The target is a bacterial 4Fe-4S ferredoxin-type domain-containing protein.

Target sequence: MGTRFVFDFEKCTECRRCMTSCSVSKTGVVRMADSRIDILRHWPELPDIRVCRFDDCDGHPCIASCPVEAISEAGGIVAIDREACTGCEACVDACPFHAITMNGGTAMKCDFCGGDPECVKACVTAAIAKGRPVGHPRHGSAVPGPTSAIRGEGGA

Starting minibinder: GKSISREEFRKIIGELFIKMRKIARKYPELVEKLIQKLQILMRKLNYKEEIPKEEIEEFFENAEKKFKKKIKNEEFLKFFKEFWKEKLDYIENN

Computed backbone of the complex, before any changes:
Amino acid sequence: MGTRFVFDFEKCTECRRCMTSCSVSKTGVVRMADSRIDILRHWPELPDIRVCRFDDCDGHPCIASCPVEAISEAGGIVAIDREACTGCEACVDACPFHAITMNGGTAMKCDFCGGDPECVKACVTAAIAKGRPVGHPRHGSAVPGPTSAIRGEGGA
Amino acid sequence: GKSISREEFRKIIGELFIKMRKIARKYPELVEKLIQKLQILMRKLNYKEEIPKEEIEEFFENAEKKFKKKIKNEEFLKFFKEFWKEKLDYIENN
Repeated sequence: MGTRFVFDFEKCTECRRCMTSCSVSKTGVVRMADSRIDILRHWPELPDIRVCRFDDCDGHPCIASCPVEAISEAGGIVAIDREACTGCEACVDACPFHAITMNGGTAMKCDFCGGDPECVKACVTAAIAKGRPVGHPRHGSAVPGPTSAIRGEGGA
Repeated sequence: GKSISREEFRKIIGELFIKMRKIARKYPELVEKLIQKLQILMRKLNYKEEIPKEEIEEFFENAEKKFKKKIKNEEFLKFFKEFWKEKLDYIENN
């Protein structure tokens, strides 16, 4: 099953509606610290968009970094068991996309909203879109793999 | 009268922001004033589900007046006026 975002950084307006939508989805309130996607503003240069890349992440180094095995993959979703998490921050340092943050003493990351990401629905310019699942009969598999475009030309 | 949804208004402002990126790269002295003004203006209309054309026109007219006081860059001012006139025409005819 394919789990990935597709980015067009030139279309990102740094409005951060993806962040507010994510926060509301997870906690019911708007609080930027509760968002599991982060937009670092550099306008007019390209933004740094920090969110888990899932199928576009090679090896999920967050999993290997966790000394208590609180991070696992199931069904294409890499998830943190926050009850098991001790707050050591090893996964924060291991993530090449800076997609993991500390929240309330435990690590926090995007969970793709179970397949229907709210950040994608909130992005009116389609700077962030949902990629097609690889190998799913209904969708083609033409989604690009991991690229250096994540660091963006002229961005962050 | 004519009106648009909050979502369509956000798309119009998003397109403005995307198109201004080129101008802002060319004229970096405008960056701070442009970003702050756009963010403030967006907040004033962001809470309505439907926005009448007249409020959108007032929004852009007021923004243009404020930009003219602080910004003398003719390329930006021409672009801004042409942009919002085009969007009002689109709203009127759709």

All structures and binding outcomes here were computed, and none was measured.

## Variant 1: positions 18 and 20

The edits were I to L at position 18 and M to F at position 20, in the binder's first helix. I18 had rested against target K11 and T125, and M20 against target W43.

With these edits in place, predicted binding was far weaker than for the starting design, which remained the parent sequence. No reliable binding arrangement emerged. Altered branching or the bulkier ring may have spoiled the fit.

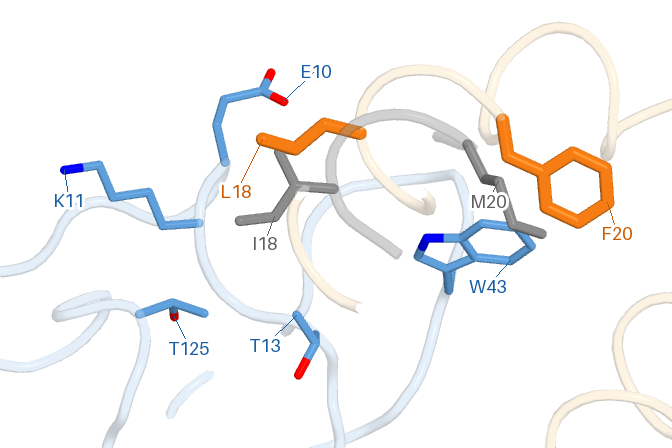
I to L at position 18 and M to F at position 20, on the earlier pose near target K11, W43 and T125, with old side chains gray, new ones orange and target residues blue. Throughout, dashed lines are the polar contacts of just the one model drawn; only those that persist from model to model count as bonds in the text.

## Variant 2: positions 18 and 43

Next came I to V at position 18, beside target K11 and T125, and R to F at position 43, a second-helix site with no lasting target contact.

The pair stabilized the modelled complex, and this variant became the parent sequence. The binder shifted: V18 met target E10 and K11, while F43 lay against target C15, R16, R17 and T20. Binder R10 left target R17 and hydrogen-bonded to the backbone of target K121 and C123. New packing and less repulsion between positive charges probably helped.

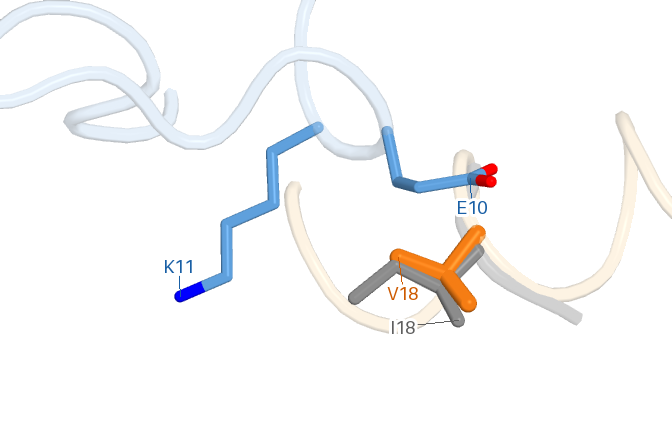
I to V at position 18 beside target E10 and K11, with the old binder overlaid on the new pose.

## Variant 3: positions 42 and 43

This variant carried M to W at position 42 and F to L at position 43. M42 had touched target T13, C15 and V124, and F43 the stretch around target R17.

The predicted interaction suffered, so the parent sequence stayed. W42 reached only target V124, L43 only target R17, and binder R10 lost its backbone hydrogen bonds. The rigid tryptophan may have fitted less well than flexible methionine.

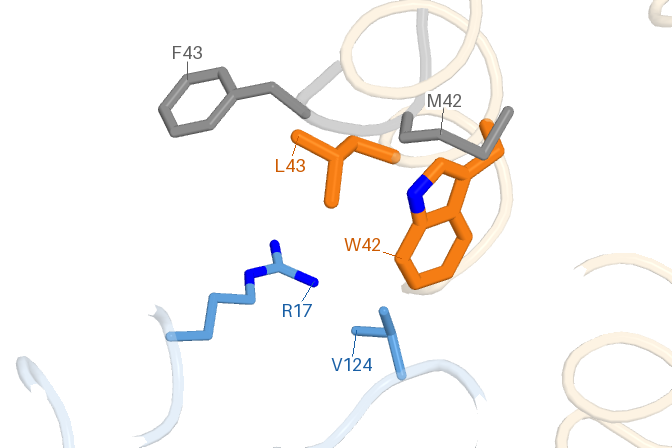
M to W at position 42 and F to L at position 43 near target R17 and V124, in the new pose.

## Variant 4: positions 24 and 47

The edits were A to N at position 24, which had nestled against target W43 and P44, and Y to H at position 47, which had touched target V124.

Binding was predicted to be much weaker, and both edits were dropped. The binder moved, N24 only grazed target W43, and H47 had no stable partner. Binder R25 lost its salt bridge to target E10. A larger, polar residue may suit the nonpolar rings of target W43 and P44 poorly.

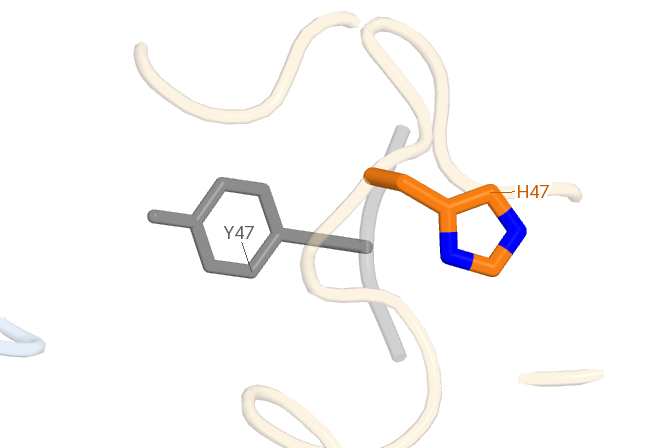
Y to H at position 47 in the new pose, with no target residue near enough to draw.

## Variant 5: positions 21 and 34

Here the edits were R to H at position 21 and L to F at position 34. R21 had hydrogen-bonded to the backbone of target F9, E10, C12 and P44, while L34 had touched target W43.

The edits strongly destabilized the computed complex and were discarded. No dependable pose was found. Histidine probably lacked the reach and hydrogen-bond donors to replace arginine, although F34 may have contributed.

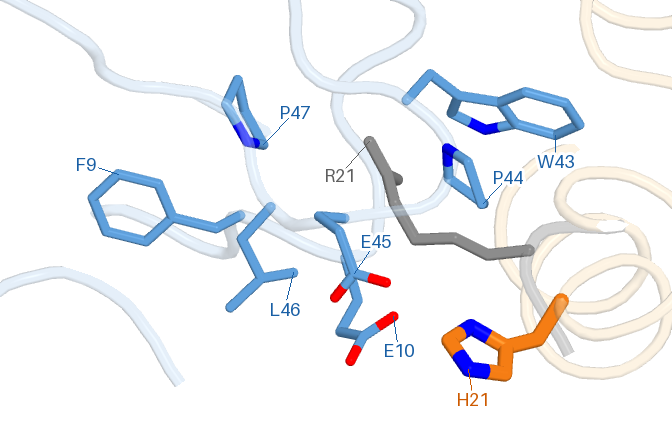
R to H at position 21, on the earlier pose near target F9, E10, W43 and P44.

## Variant 6: positions 42 and 43

The edits were M to L at position 42, which had contacted target T13, C15 and V124, and F to V at position 43, which had covered target C15 to R17 and T20.

The predicted interaction was essentially unaffected, and the parent sequence was retained. L42 just brushed target R17 and V124, and V43 touched target R17. The contacts do not explain this tolerance, but neither methionine nor an aromatic ring appeared essential here.

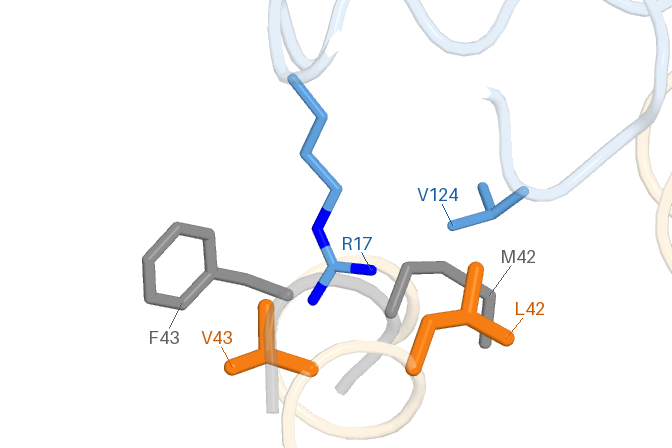
M to L at position 42 and F to V at position 43 near target R17 and V124, in the new pose.

## Variant 7: positions 39 and 42

This variant combined Q to G at position 39 with M to Q at position 42. Q39 had hydrogen-bonded to target E14 and R41, and M42 had lain against target T13, C15 and V124.

With both in place, expected binding was weaker, so neither was kept. G39 made no lasting contact, and Q42 lost target T13 and V124. Glycine may have loosened the helix, while glutamine offered less nonpolar surface.

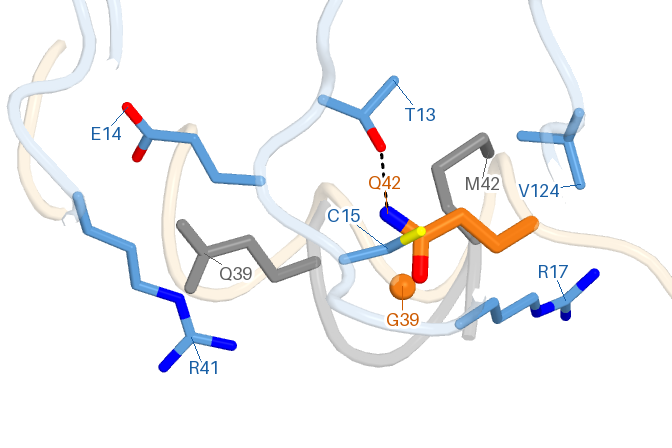
Q to G at position 39 and M to Q at position 42 near target E14, C15, R41 and V124.

## Variant 8: positions 17 and 45

The edits were F to R at position 17, which had leaned on target T13, and L to A at position 45, which had a backbone hydrogen bond with target R17.

The modelled complex was greatly destabilized, leaving the parent sequence in place. No convincing pose remained. Alanine can still form backbone hydrogen bonds, so burying a charge at 17 or losing leucine's bulk seemed likelier causes.

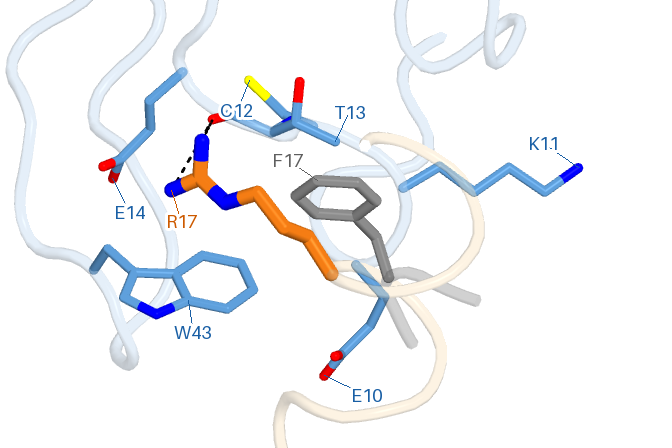
F to R at position 17 near target E10, K11, T13 and W43.

## Variant 9: positions 10 and 21

Next were R to W at position 10 and R to F at position 21. R10 had hydrogen-bonded to the backbone of target K121 and C123, and R21 to that of target F9, E10, C12 and P44.

The predicted interaction suffered badly, and the variant was set aside. It could not be placed reliably on the target. Aromatic rings probably could not replace arginine's hydrogen bonds to backbone carbonyls.

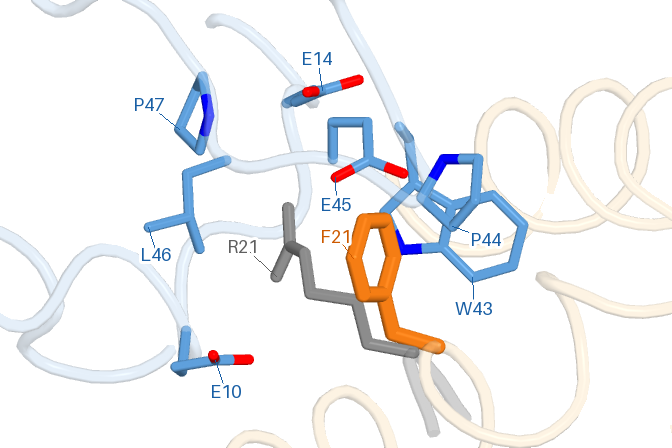
R to F at position 21, on the earlier pose near target E10, W43 and P44.

## Variant 10: positions 17 and 39

The edits were F to M at position 17, beside target T13, and Q to L at position 39, which had hydrogen-bonded to target E14 and R41.

Computed binding was weaker than for the parent sequence, which stayed. M17 still touched target T13, but L39 found no steady partner. The binder shifted, and its R10 lost the backbone hydrogen bonds and returned toward target R17. That repulsion may explain the loss, though either edit could have prompted the move.

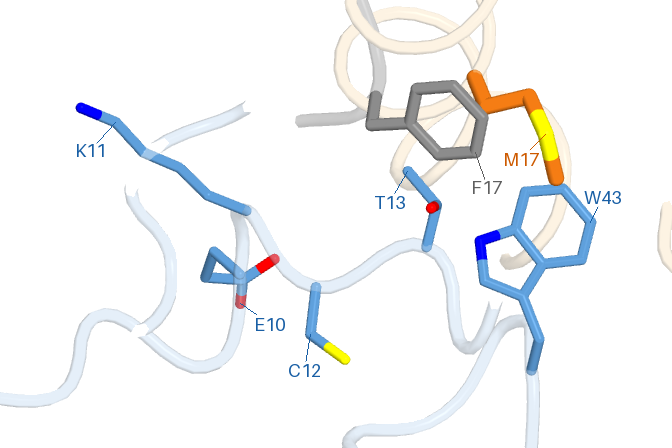
F to M at position 17 near target K11, T13 and W43.

## Variant 11: positions 11 and 13

This variant had K to E at position 11, which had lacked a stable target contact, and I to M at position 13, which had touched target T125.

The edits stabilized the predicted complex and entered the parent sequence. E11 lightly touched target K11, and M13 skimmed target V124 and T125. Binder R21 gained a salt bridge to target E10 and a hydrogen bond to the backbone of target E45. Reversing a charge near a target lysine plausibly helped, although that edit was not tested alone.

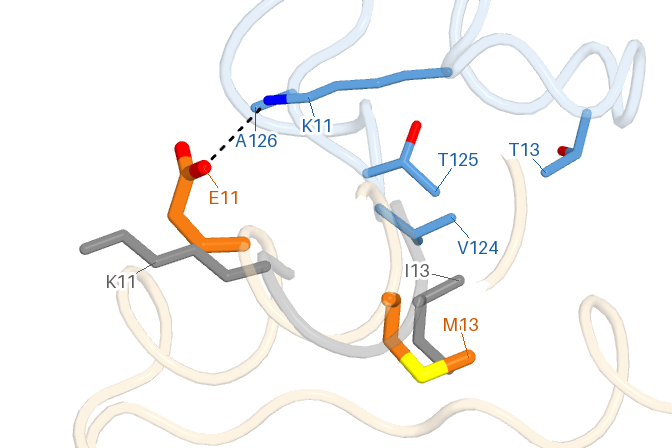
K to E at position 11 and I to M at position 13 near target K11, V124 and T125.

## Variant 12: positions 18 and 25

The edits were V to A at position 18, against target E10 and K11, and R to K at position 25. R25 had formed a salt bridge with target E10 and a hydrogen bond to the backbone of target P44.

The modelled interaction suffered, and the edits were dropped. A18 lost target K11, while K25 touched target P44 and E45 without either polar bond. Preserving the charge apparently did not preserve arginine's bonding geometry.

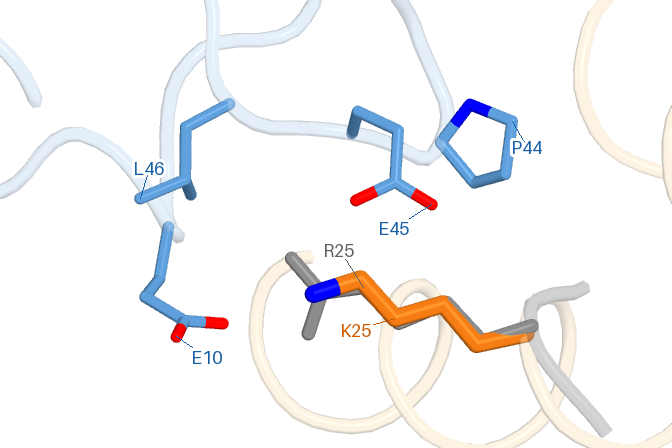
R to K at position 25 near target E10, P44 and E45.

## Variant 13: positions 20 and 45

Here the edits were M to A at position 20, which had grazed target W43, and L to K at position 45, which had touched target V124 and made a backbone hydrogen bond with target R17.

Predicted binding was far weaker, so the parent sequence stood. The binder shifted, A20 still grazed target W43, and K45 lost steady contact. As with alanine earlier, removing leucine may have cost nonpolar packing, and target R17 could also have repelled lysine.

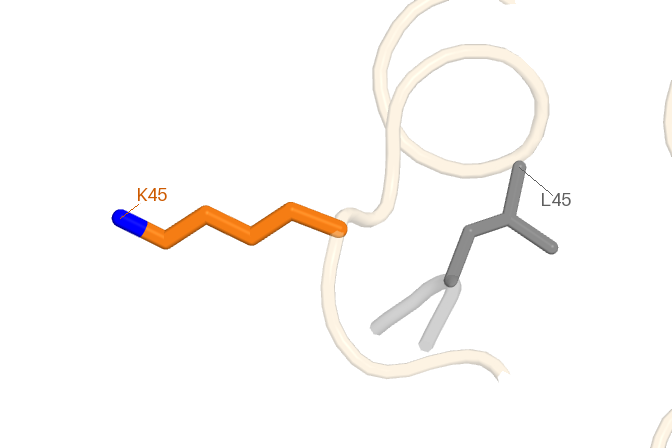
L to K at position 45 in the new pose, with no target residue within drawing range.

## Variant 14: positions 13 and 47

The edits were M to H at position 13, which had skimmed target V124 and T125, and Y to R at position 47, which had rested on target V124.

The pair sharply destabilized the computed complex and was not kept. H13 touched target T125, R47 had no lasting partner, and binder M42 and L45 lost their backbone bonds with target R17. Added positive charge may have been unfavorable near that arginine.

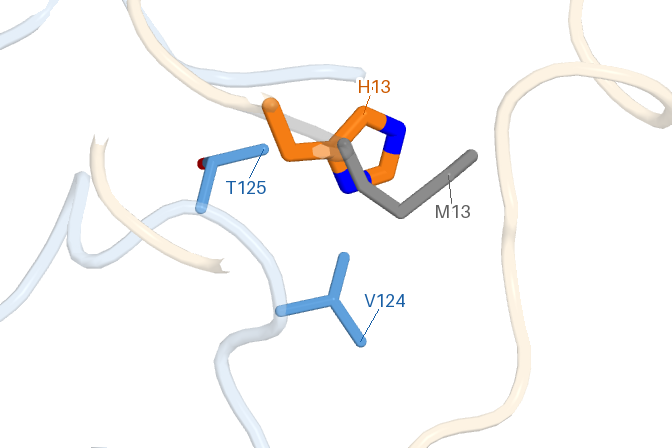
M to H at position 13 beside target V124 and T125.

## Variant 15: positions 39 and 47

This variant paired Q to L at position 39, by then only brushing target E14 and R41, with Y to E at position 47, beside target V124.

The predicted interaction benefited, and this became the parent sequence. L39 settled against target T13 and C15, and binder F17 and R21 gained contact with target W43. E47 had no steady partner, but its charge may have suited target R17 from a distance. Since L39 also appeared in the weaker variant 10, its value probably depended on the surrounding sequence.

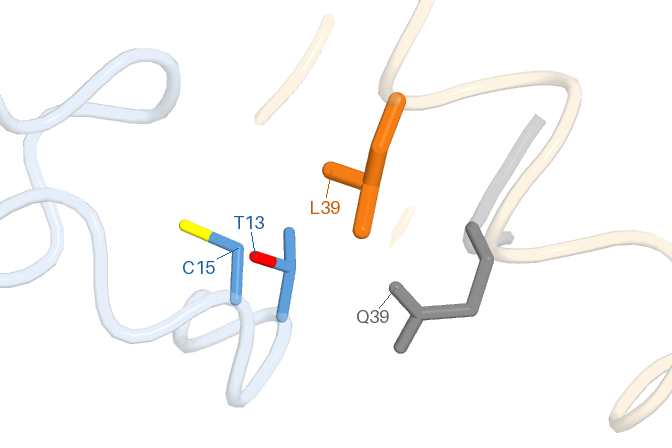
Q to L at position 39 beside target T13 and C15, in the new pose.

## Variant 16: positions 10 and 24

The edits were R to W at position 10 and A to Q at position 24. R10 had bonded to the backbone of target K121 and touched target V124 and T125, while A24 had sat against target W43 and P44.

With these edits, expected binding was much weaker, and the parent sequence stayed. No trustworthy pose emerged. Losing arginine's hydrogen bond and crowding the alanine site were both plausible causes.

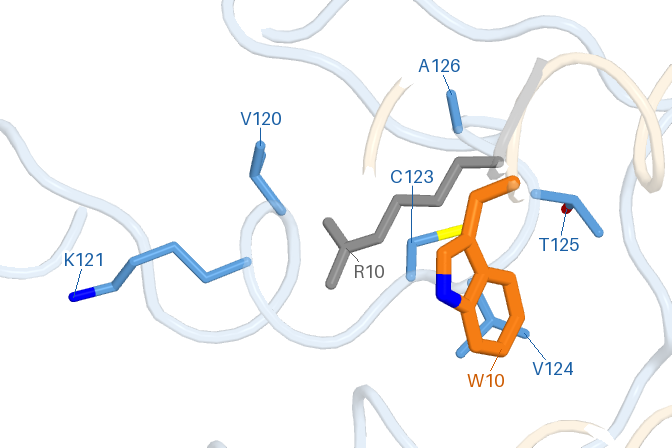
R to W at position 10, on the earlier pose near target K121, V124 and T125.

## Variant 17: positions 10 and 24

The edits were R to D at position 10, beside target K121, V124 and T125, and A to F at position 24, facing target W43 and P44.

The modelled complex was severely destabilized, with no reliable pose, and neither edit was kept. Charged aspartate cannot donate a side-chain hydrogen bond to a carbonyl. Polar and nonpolar replacements at 24 had all accompanied large losses, suggesting limited room there.

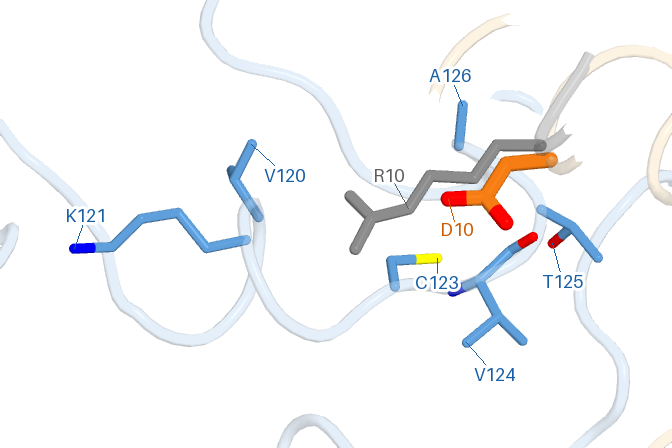
R to D at position 10, on the earlier pose near target K121, C123 and V124.

## What the predictions favor

Variant 15 was the best overall, with a confidently modelled interface and far stronger predicted binding than the start. It carried E11, M13, V18, L39, F43 and E47.

Final sequence: GKSISREEFREIMGELFVKMRKIARKYPELVEKLIQKLLILMFKLNEKEEIPKEEIEEFFENAEKKFKKKIKNEEFLKFFKEFWKEKLDYIENN

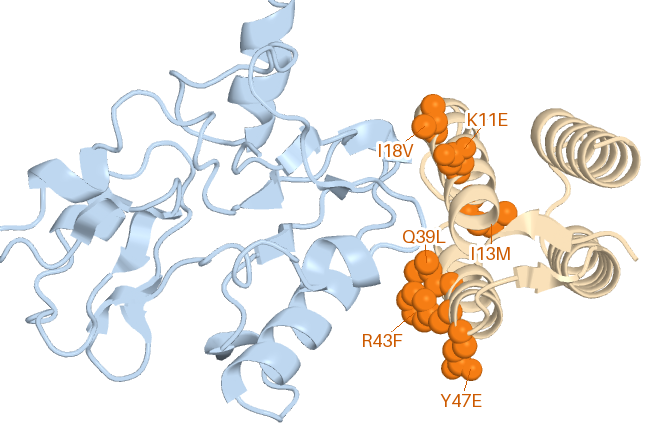
The final complex, with the target pale blue, the binder pale orange and side chains that differ from the start as orange spheres.

Because edits came in pairs, individual preferences remain inferences. The predictions favor arginines at binder positions 10, 21 and 25. R10 bonded to the backbone of target K121, R21 to the backbone around target E10 and P44, and R25 formed salt bridges with target E10 and E45.

Nonpolar residues supplied the packing. The predictions favor binder F17 and a small A24 against target W43, where binder I35 also sat, and a compact V18 against target E10 and K11. Binder L39, M42 and F43 together covered target T13, C15, R17 and V124, though smaller nonpolar residues were tolerated at 42 and 43. Leucine at binder position 45 and acidic residues at 11 and 47 also appeared favorable.

The edits to avoid, on these predictions, are replacing the three arginines, enlarging position 24, and adding positive charge at binder positions 17, 45 or 47.